Biochemist: The target is a nucleotidyltransferase domain-containing protein, or possibly one domain of it, from a Candidatus Bathyarchaeota archaeon: MQALERYYKAKYERFKSLLKWRDQLPELLEAVRSVLPSAEVYVFGSALRNELTANSDVDILVVSDKALGSQRHKLAVAIEEKLRTPLIFEIHLTMKEKLAWYKKHAKELIPAERLVQELIERRNKD

The starting design is a 92-residue minibinder: DESLEDLRALMRRQVERMTPEQRERFRAAARRHYRRVLRENGFDPEEVEDSPATEESAYFGLFLNYLLHHPVDPENLEAAVERFFADLERGQ

Folding the sequences together gives this model.
């Protein structure tokens, strides 16, 4: 019984972080840059459409010339290890040649740096 | 922890509006949910004492399970709680 209560509490703590996912983007960008200094980072998927459930992740696209197919899992793990828990991001790594495909097929693909700038501007309106 | 208390207060407000008949139905739903989760995690519900320890804990657990399957506006948890109890009343 205590295990079920810990399970639900952990789910709720993660869900609180998930609902405030924009606040974690500066940390995400720092983590990505520490592993892939020249990478471009985008947000897409259900987070942008207010369609998050407690089981959702925030979809992140990381674009780098170093994201070779054989290295993608290792690179994703390296980035994730630099992030705080709970982990709310689903990291997708790709190379620049595939970015056009994502831009065409994602409903919306927003640079993470733009969302961070919007967050900073919102906080400065105090 | 402070946000947990705010969520519990929202849920308590909804529970306070219930008739005795509604309260029994919601208690029964909470019992079914916990028994289902026990089975999904490899426990035999017949060999485990009834849980959770309080009615509030039961509704909190049910609400968290509801969130696994229903989109939520992150800026309006009150609406999510209201929708949860409405769906529960319909037998969802």
């Amino acid at each position: 019984m205590q295990a079920l209560e810990r399970y639900y509490k952990a789910k709720y703590e993660r869900f609180k972080s998930l609902l405030k996912w924009r606040d974690q983007l500066p940390e995400l960008l720092e983590a990505v840059r520490s592993v892939l200094p020249s990478a471009e980072v985008y947000v897409f998927g259900s987070a942008l459409r207010n369609e998050l459930t407690a089981n959702s992740d925030v979809d992140i696209l990381v674009v780098s010339d170093k994201a070779l197919g054989s290295q993608r899992h290792k690179l994703a793990v390296a980035i994730e290890e630099k992030l705080r828990t709970p982990l709310i991001f689903e990291i997708h790594l790709t190379m620049k040649e595939k970015l056009a495909w994502y831009k065409k097929h994602a409903k919306e693909l927003i640079p993470a740096e733009r969302l961070v700038q919007e967050l900073i501007e919102r906080r400065n309106k105090d | 922890d402070e946000s947990l208390e705010d969520l519990r207060a929202l849920m308590r407000r909804q529970v306070e509006r219930m008739t005795p008949e509604q309260r029994e139905r919601f208690r029964a739903a909470a019992r079914r949910h916990y028994r289902r989760v026990l089975r999904e995690n490899g426990f035999d519900p017949e060999e485990v004492e009834d849980s959770p320890a309080t009615e509030e804990s039961a509704y909190f657990g049910l609400f968290l399970n509801y969130l696994l399957h229903h989109p939520v506006d992150p800026e309006n948890l009150e609406a999510a709680v209201e929708r949860f109890f409405a769906d529960l009343e319909r037998g969802q």

Where do they meet?

Structural biologist: On the target's N-terminal helical stretch, including Leu4, Tyr8, Tyr12, Phe15 and Leu19, and its loop from Glu51 to Asn55. Structures and outcomes here are all predictions, with nothing measured. Each binder mutant is compared with the reference, the best design so far.

Biochemist: What do E2L, D6E, N41H and P74G do together?

Structural biologist: Predicted affinity rises sharply, making this the reference. Binder Leu2, in the opening loop, gains backbone hydrogen bonds with target Tyr12 and Lys16. His41, in helix 2, packs against target Leu4 and Tyr7, where asparagine only grazed Leu4. Binder residue 6 still has no steady contact, and Gly74 gives up most of proline's contact with target Leu19. No single mutation can take the credit.

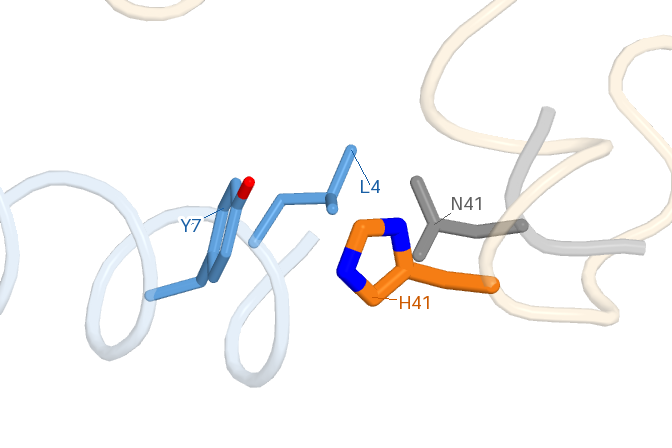
N41H beside target Leu4 and Tyr7, with the old side chain gray, the new one orange and target residues blue. Here and below, any dashes link polar atoms that lie close in one sampled model; some don't hold up in repeat predictions, and the text doesn't count them.

Biochemist: And Y34M, A53M, L68H and L77N?

Structural biologist: This mutant comes out far behind in the prediction, with no reliable pose. Binder Tyr34 covered target Leu4 and Tyr8, and Leu77 covered target Tyr12, Phe15, Lys16 and Leu19. Losing that hydrophobic packing may matter, but the four effects are inseparable.

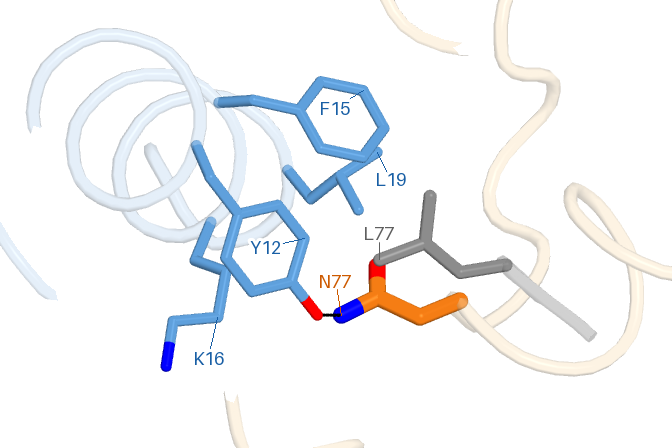
L77N with target Tyr12, Phe15, Lys16 and Leu19.

Biochemist: What about L2E?

Structural biologist: The predicted effect is strongly negative. Restoring glutamate loses the backbone hydrogen bonds with target Tyr12 and Lys16. Leucine perhaps helps position this end of the binder, and probably contributed to the earlier gain.

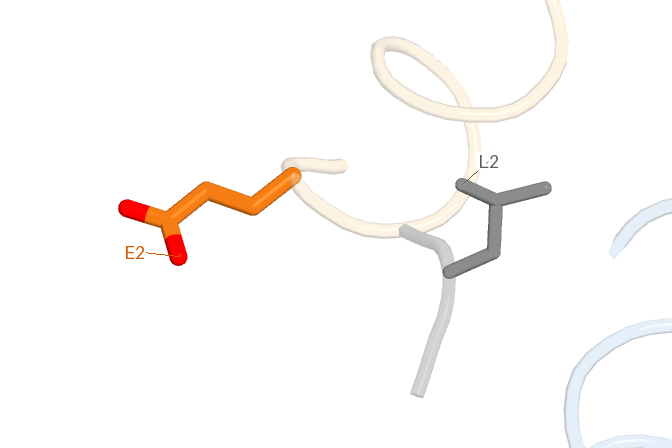
L2E, with the old binder overlaid on the new pose and no target residue near enough to draw.

Biochemist: How does L68V fare?

Structural biologist: Predicted affinity is higher, so it becomes the reference. In helix 3, valine keeps the backbone hydrogen bond to target Thr53 and packing on Asn55, while dropping the contact with Ala54. A shorter side chain may sit more easily against this loop, though the contacts don't explain the gain.

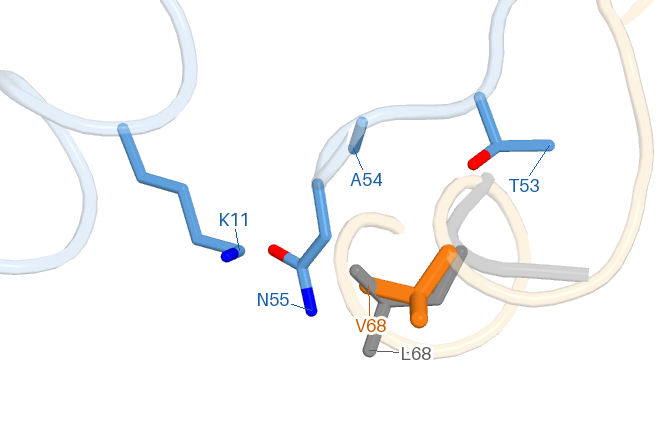
L68V with target Lys11, Thr53, Ala54 and Asn55.

Biochemist: And G74R?

Structural biologist: Predicted affinity falls steeply, and no convincing pose emerges. The loop glycine only brushed target Leu19. Arginine might restrict the backbone or bring unwelcome charge toward a lysine-rich helix.

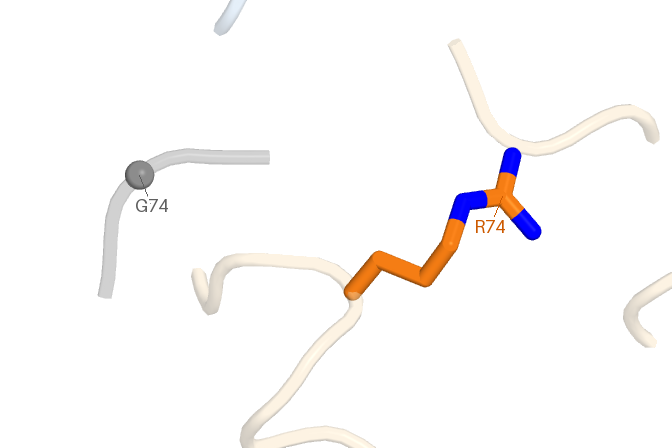
G74R overlaid on the earlier design's pose, with no target residue near enough to draw.

Biochemist: What does F43Y do?

Structural biologist: It comes out ahead in the prediction and is the new reference. This loop residue keeps its packing on target Ala3 and Leu4 and adds a hydrogen bond to the Ala3 backbone, as tyrosine's hydroxyl allows.

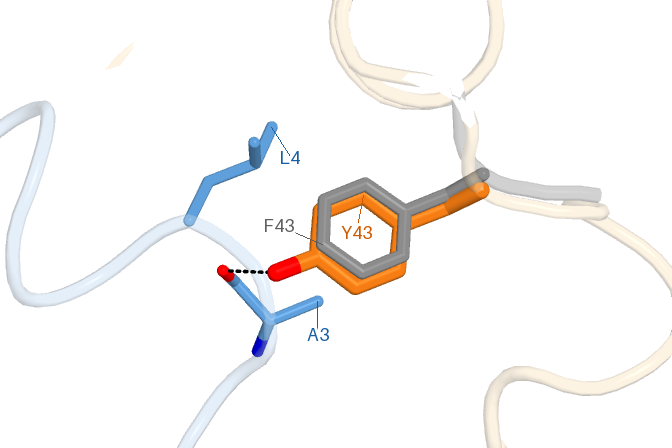
F43Y with target Ala3 and Leu4.

Biochemist: And L77Y?

Structural biologist: Predicted affinity is much lower. In helix 4, tyrosine touches the same target residues as leucine: Tyr12, Phe15, Lys16 and Leu19. But binder Tyr43 loses its hydrogen bond, suggesting that the larger ring shifts the whole binder.

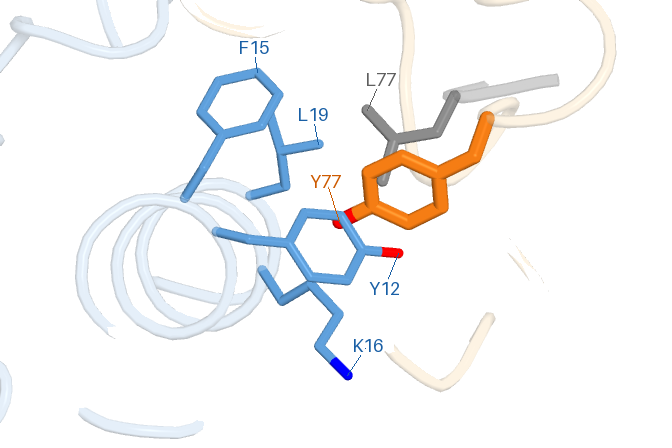
L77Y with target Tyr12, Phe15, Lys16 and Leu19.

Biochemist: What about L2Q, L38E, F60I and G74L?

Structural biologist: Together their predicted effect is strongly negative. Binder Leu74 gains packing on target Phe15 and Leu19, but Gln2 loses the backbone hydrogen bonds, Glu38 leaves target Leu4, and Ile60 no longer reaches target Tyr12. Those losses plausibly outweigh the new contact.

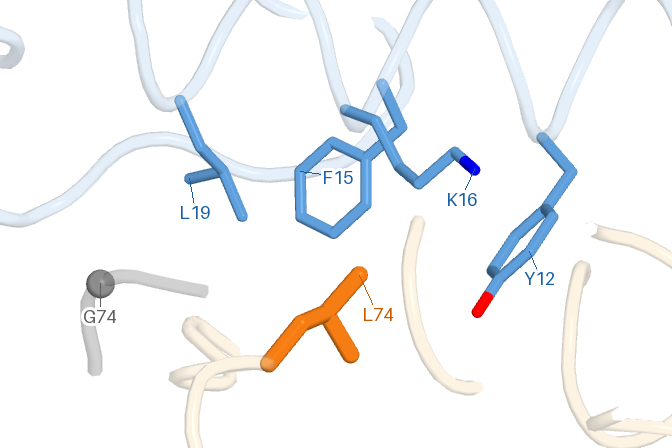
G74L with target Tyr12, Phe15, Lys16 and Leu19, the old binder overlaid on the new pose.

Biochemist: And Y43L?

Structural biologist: Predicted affinity is essentially unchanged, so tyrosine stays. Leucine makes no hydrogen bond and only skims target Ala3 and Leu4. That bond is evidently dispensable, and the contacts don't explain why leucine matches tyrosine when phenylalanine doesn't.

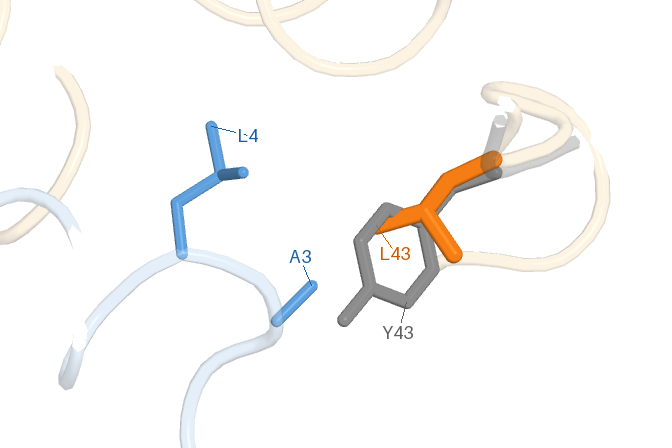
Y43L with target Ala3 and Leu4.

Biochemist: How does S3L compare?

Structural biologist: It comes out well behind in the prediction. Serine lightly touched target Tyr12 and Lys16, whereas leucine packs on Lys9, Tyr12 and Glu13. Binder Leu2 loses its backbone hydrogen bonds, so the added bulk seems to displace the opening loop.

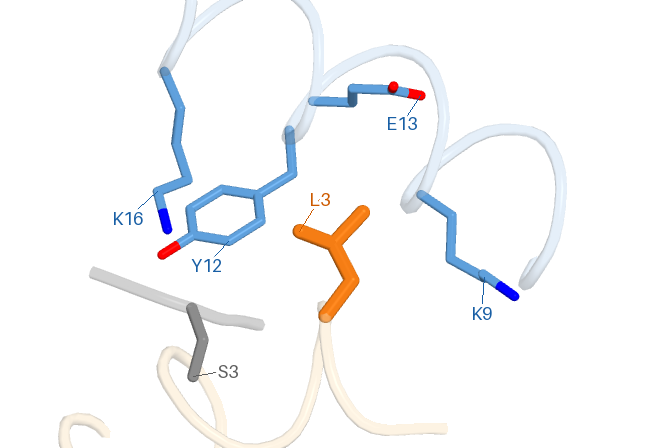
S3L with target Lys9, Tyr12, Glu13 and Lys16, the old binder overlaid on the new pose.

Biochemist: And E75Q?

Structural biologist: The predicted effect is neutral, and the reference stands. Glutamine keeps this loop's contact with target Leu19 and adds Lys20. The negative charge appears unnecessary.

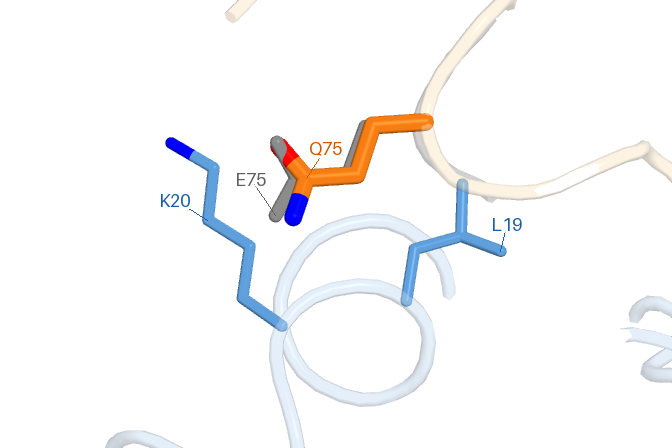
E75Q with target Leu19 and Lys20.

Biochemist: What happens with H41L?

Structural biologist: Predicted affinity falls a long way. Leucine retains target Tyr7 but loses Leu4, as does nearby binder Tyr43. Histidine's flat ring may fit this corner better than a branched side chain.

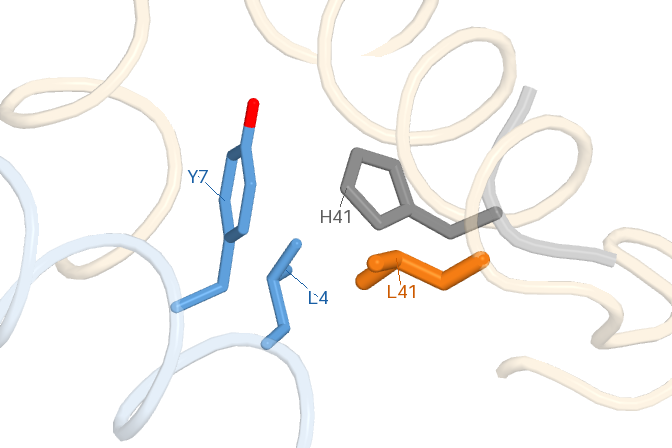
H41L with target Leu4 and Tyr7.

Biochemist: And D1E, S3L, L7F and V72K?

Structural biologist: Predicted affinity is far lower, with no dependable pose. Binder Asp1 formed salt bridges with target Lys16 and Lys20, Leu7 rested on target Tyr12, and Val72 on target Phe15 and Leu19. Lysine seems ill suited to that hydrophobic patch, but S3L is already unfavorable alone.

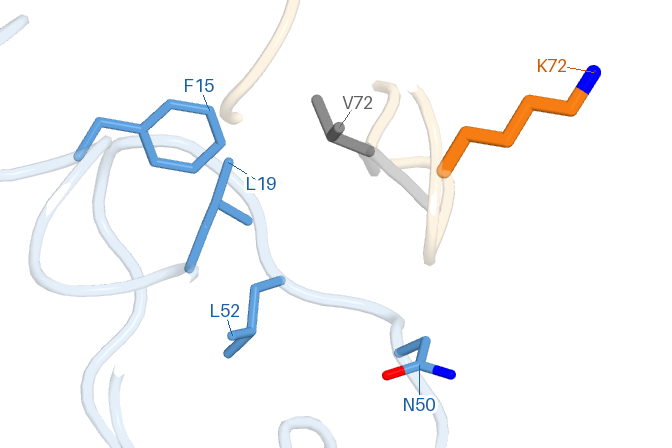
V72K overlaid on the earlier design's pose, with target Phe15, Leu19, Asn50 and Leu52.

Biochemist: What about R8E?

Structural biologist: The predicted effect is large and negative. Arginine, in helix 1, only grazed target Glu5, and glutamate has no steady contact. Repulsion from Glu5 could explain why binder Tyr43 and Ala53 lose contacts near the target's N-terminus.

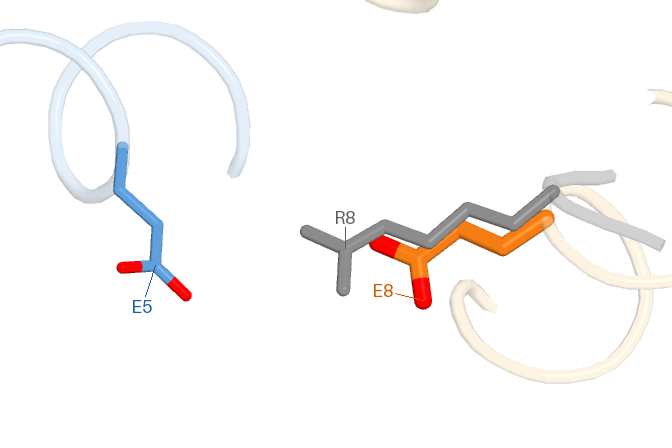
R8E with target Glu5.

Biochemist: And S51Q?

Structural biologist: In the prediction it comes out far behind. This loop residue trades a faint contact with target Gln2 for one with Met1, while binder Tyr43 leaves target Ala3 and Leu4. The longer side chain may disturb the fit there.

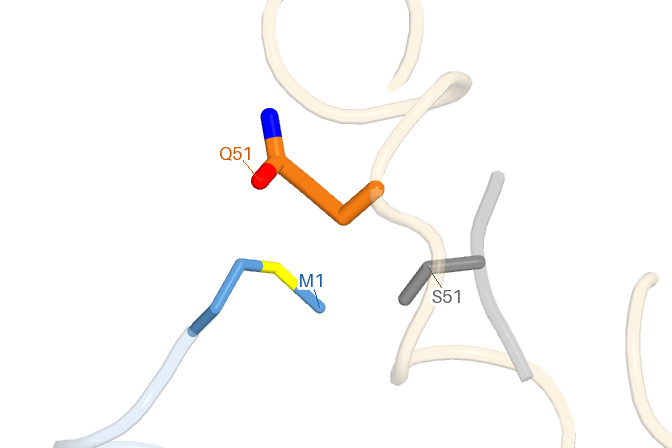
S51Q with target Met1, the old binder overlaid on the new pose.

Biochemist: How about L77Q?

Structural biologist: Predicted affinity falls sharply. Glutamine keeps target Tyr12 and Leu19 but loses Phe15 and Lys16. Taken with the tyrosine result, this suggests the site wants both leucine's size and its nonpolar character.

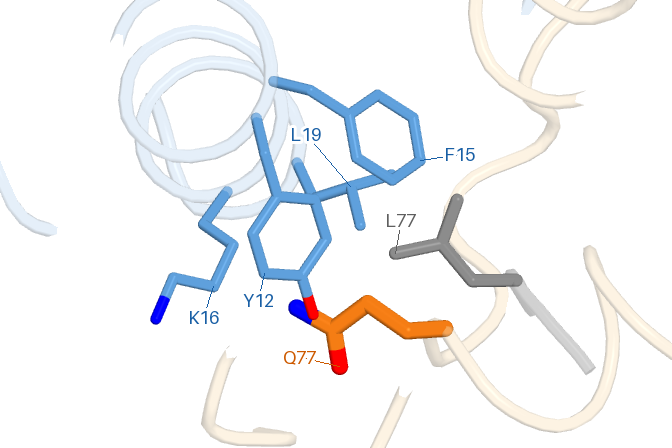
L77Q with target Tyr12, Phe15, Lys16 and Leu19.

Biochemist: And L2A?

Structural biologist: Predicted affinity is lower, though the drop is smaller than with glutamate. Alanine preserves the backbone hydrogen bonds with target Tyr12 and Lys16, so leucine's side chain apparently adds something the contacts don't reveal.

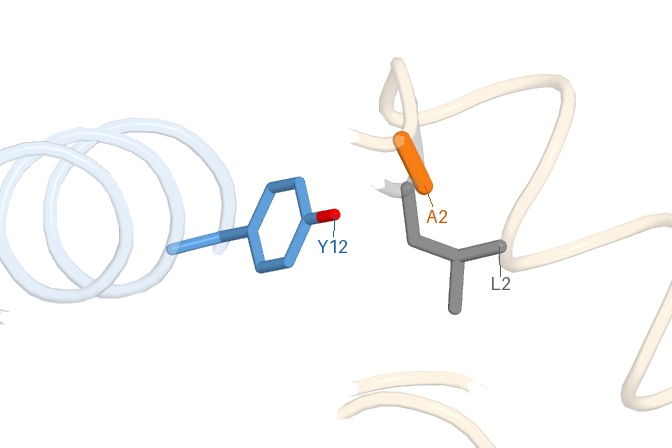
L2A with target Tyr12.

Biochemist: What do V37I, T54E, S57I and V72I do?

Structural biologist: Their predicted effect is strongly negative, and the pose becomes uncertain. Binder Val37 packed on target Leu4 and Tyr8, and Thr54 hydrogen-bonded to target Gln2. All four replacements are larger, so crowding is plausible, but no culprit is isolated.

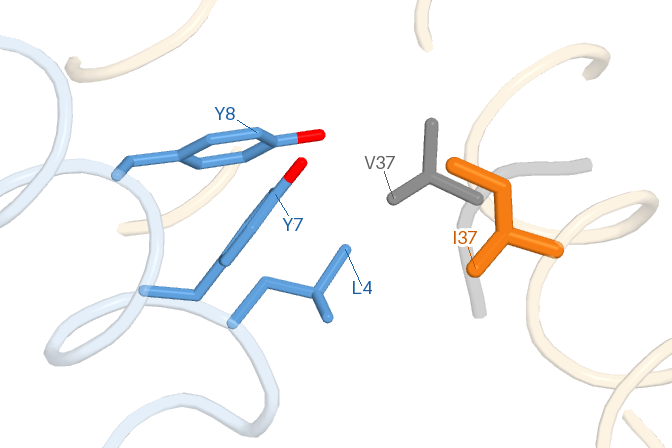
V37I overlaid on the earlier design's pose, with target Leu4, Tyr7 and Tyr8.

Biochemist: And R8Y, Y43R, T54Q and G74W?

Structural biologist: Predicted affinity is much lower, again without a trustworthy pose. The binder's hydrogen-bonding Tyr43 and Thr54 are replaced, and its smallest loop residue becomes tryptophan. Any of the four mutations could be responsible.

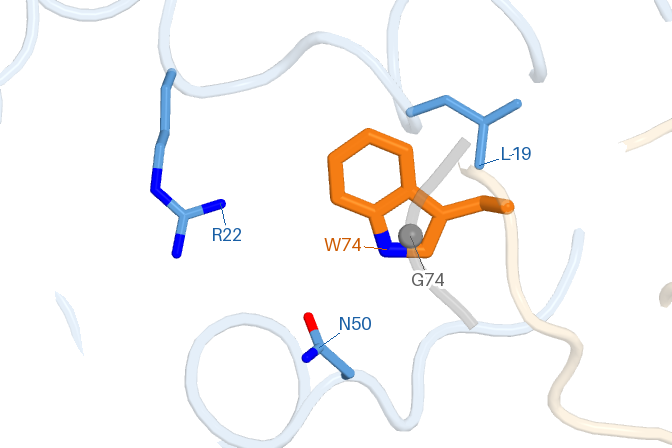
G74W with target Leu19, Arg22 and Asn50.

Biochemist: Which design is best overall?

Structural biologist: The one carrying E2L, D6E, N41H, P74G, L68V and F43Y. Its predicted affinity is far higher than the starting design's, and its interface is modelled with confidence: DLSLEELRALMRRQVERMTPEQRERFRAAARRHYRRVLREHGYDPEEVEDSPATEESAYFGLFLNYLVHHPVDGENLEAAVERFFADLERGQ

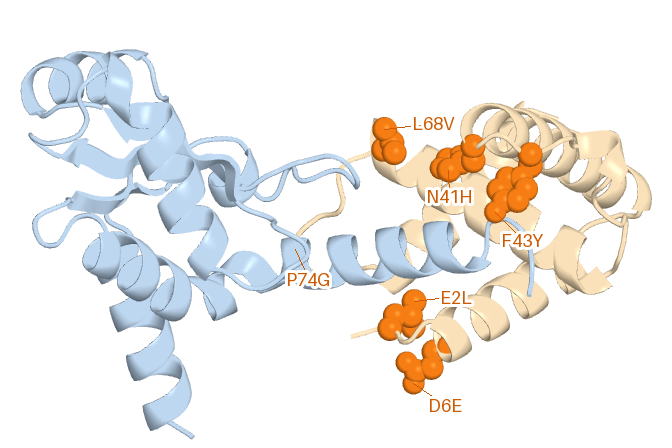
The final complex, with the target pale blue, the binder pale orange and side chains that differ from the start as orange spheres.

Biochemist: What does this target want from a binder?

Structural biologist: The predictions favor closely fitted, mostly hydrophobic packing along its helical face. Binder Tyr34, Val37, Leu38 and His41 surround target Leu4, Phe60 and Leu64 cover target Tyr8 and Tyr12, and Val72 and Leu77 cover target Phe15 and Leu19. Binder residues 67, 68 and 72 make backbone hydrogen bonds with the target's loop, while Asp1 pairs with target Lys16 and Lys20.

Single mutations support leucine at binder positions 2 and 77, histidine at 41, valine at 68, and tyrosine or leucine at 43. Position 75 accepts glutamate or glutamine. The predictions favor keeping 3, 51 and 74 small, and avoiding glutamate at 2 or 8 and a bulkier or polar residue at 77. An added contact seems of little use when it displaces those already there.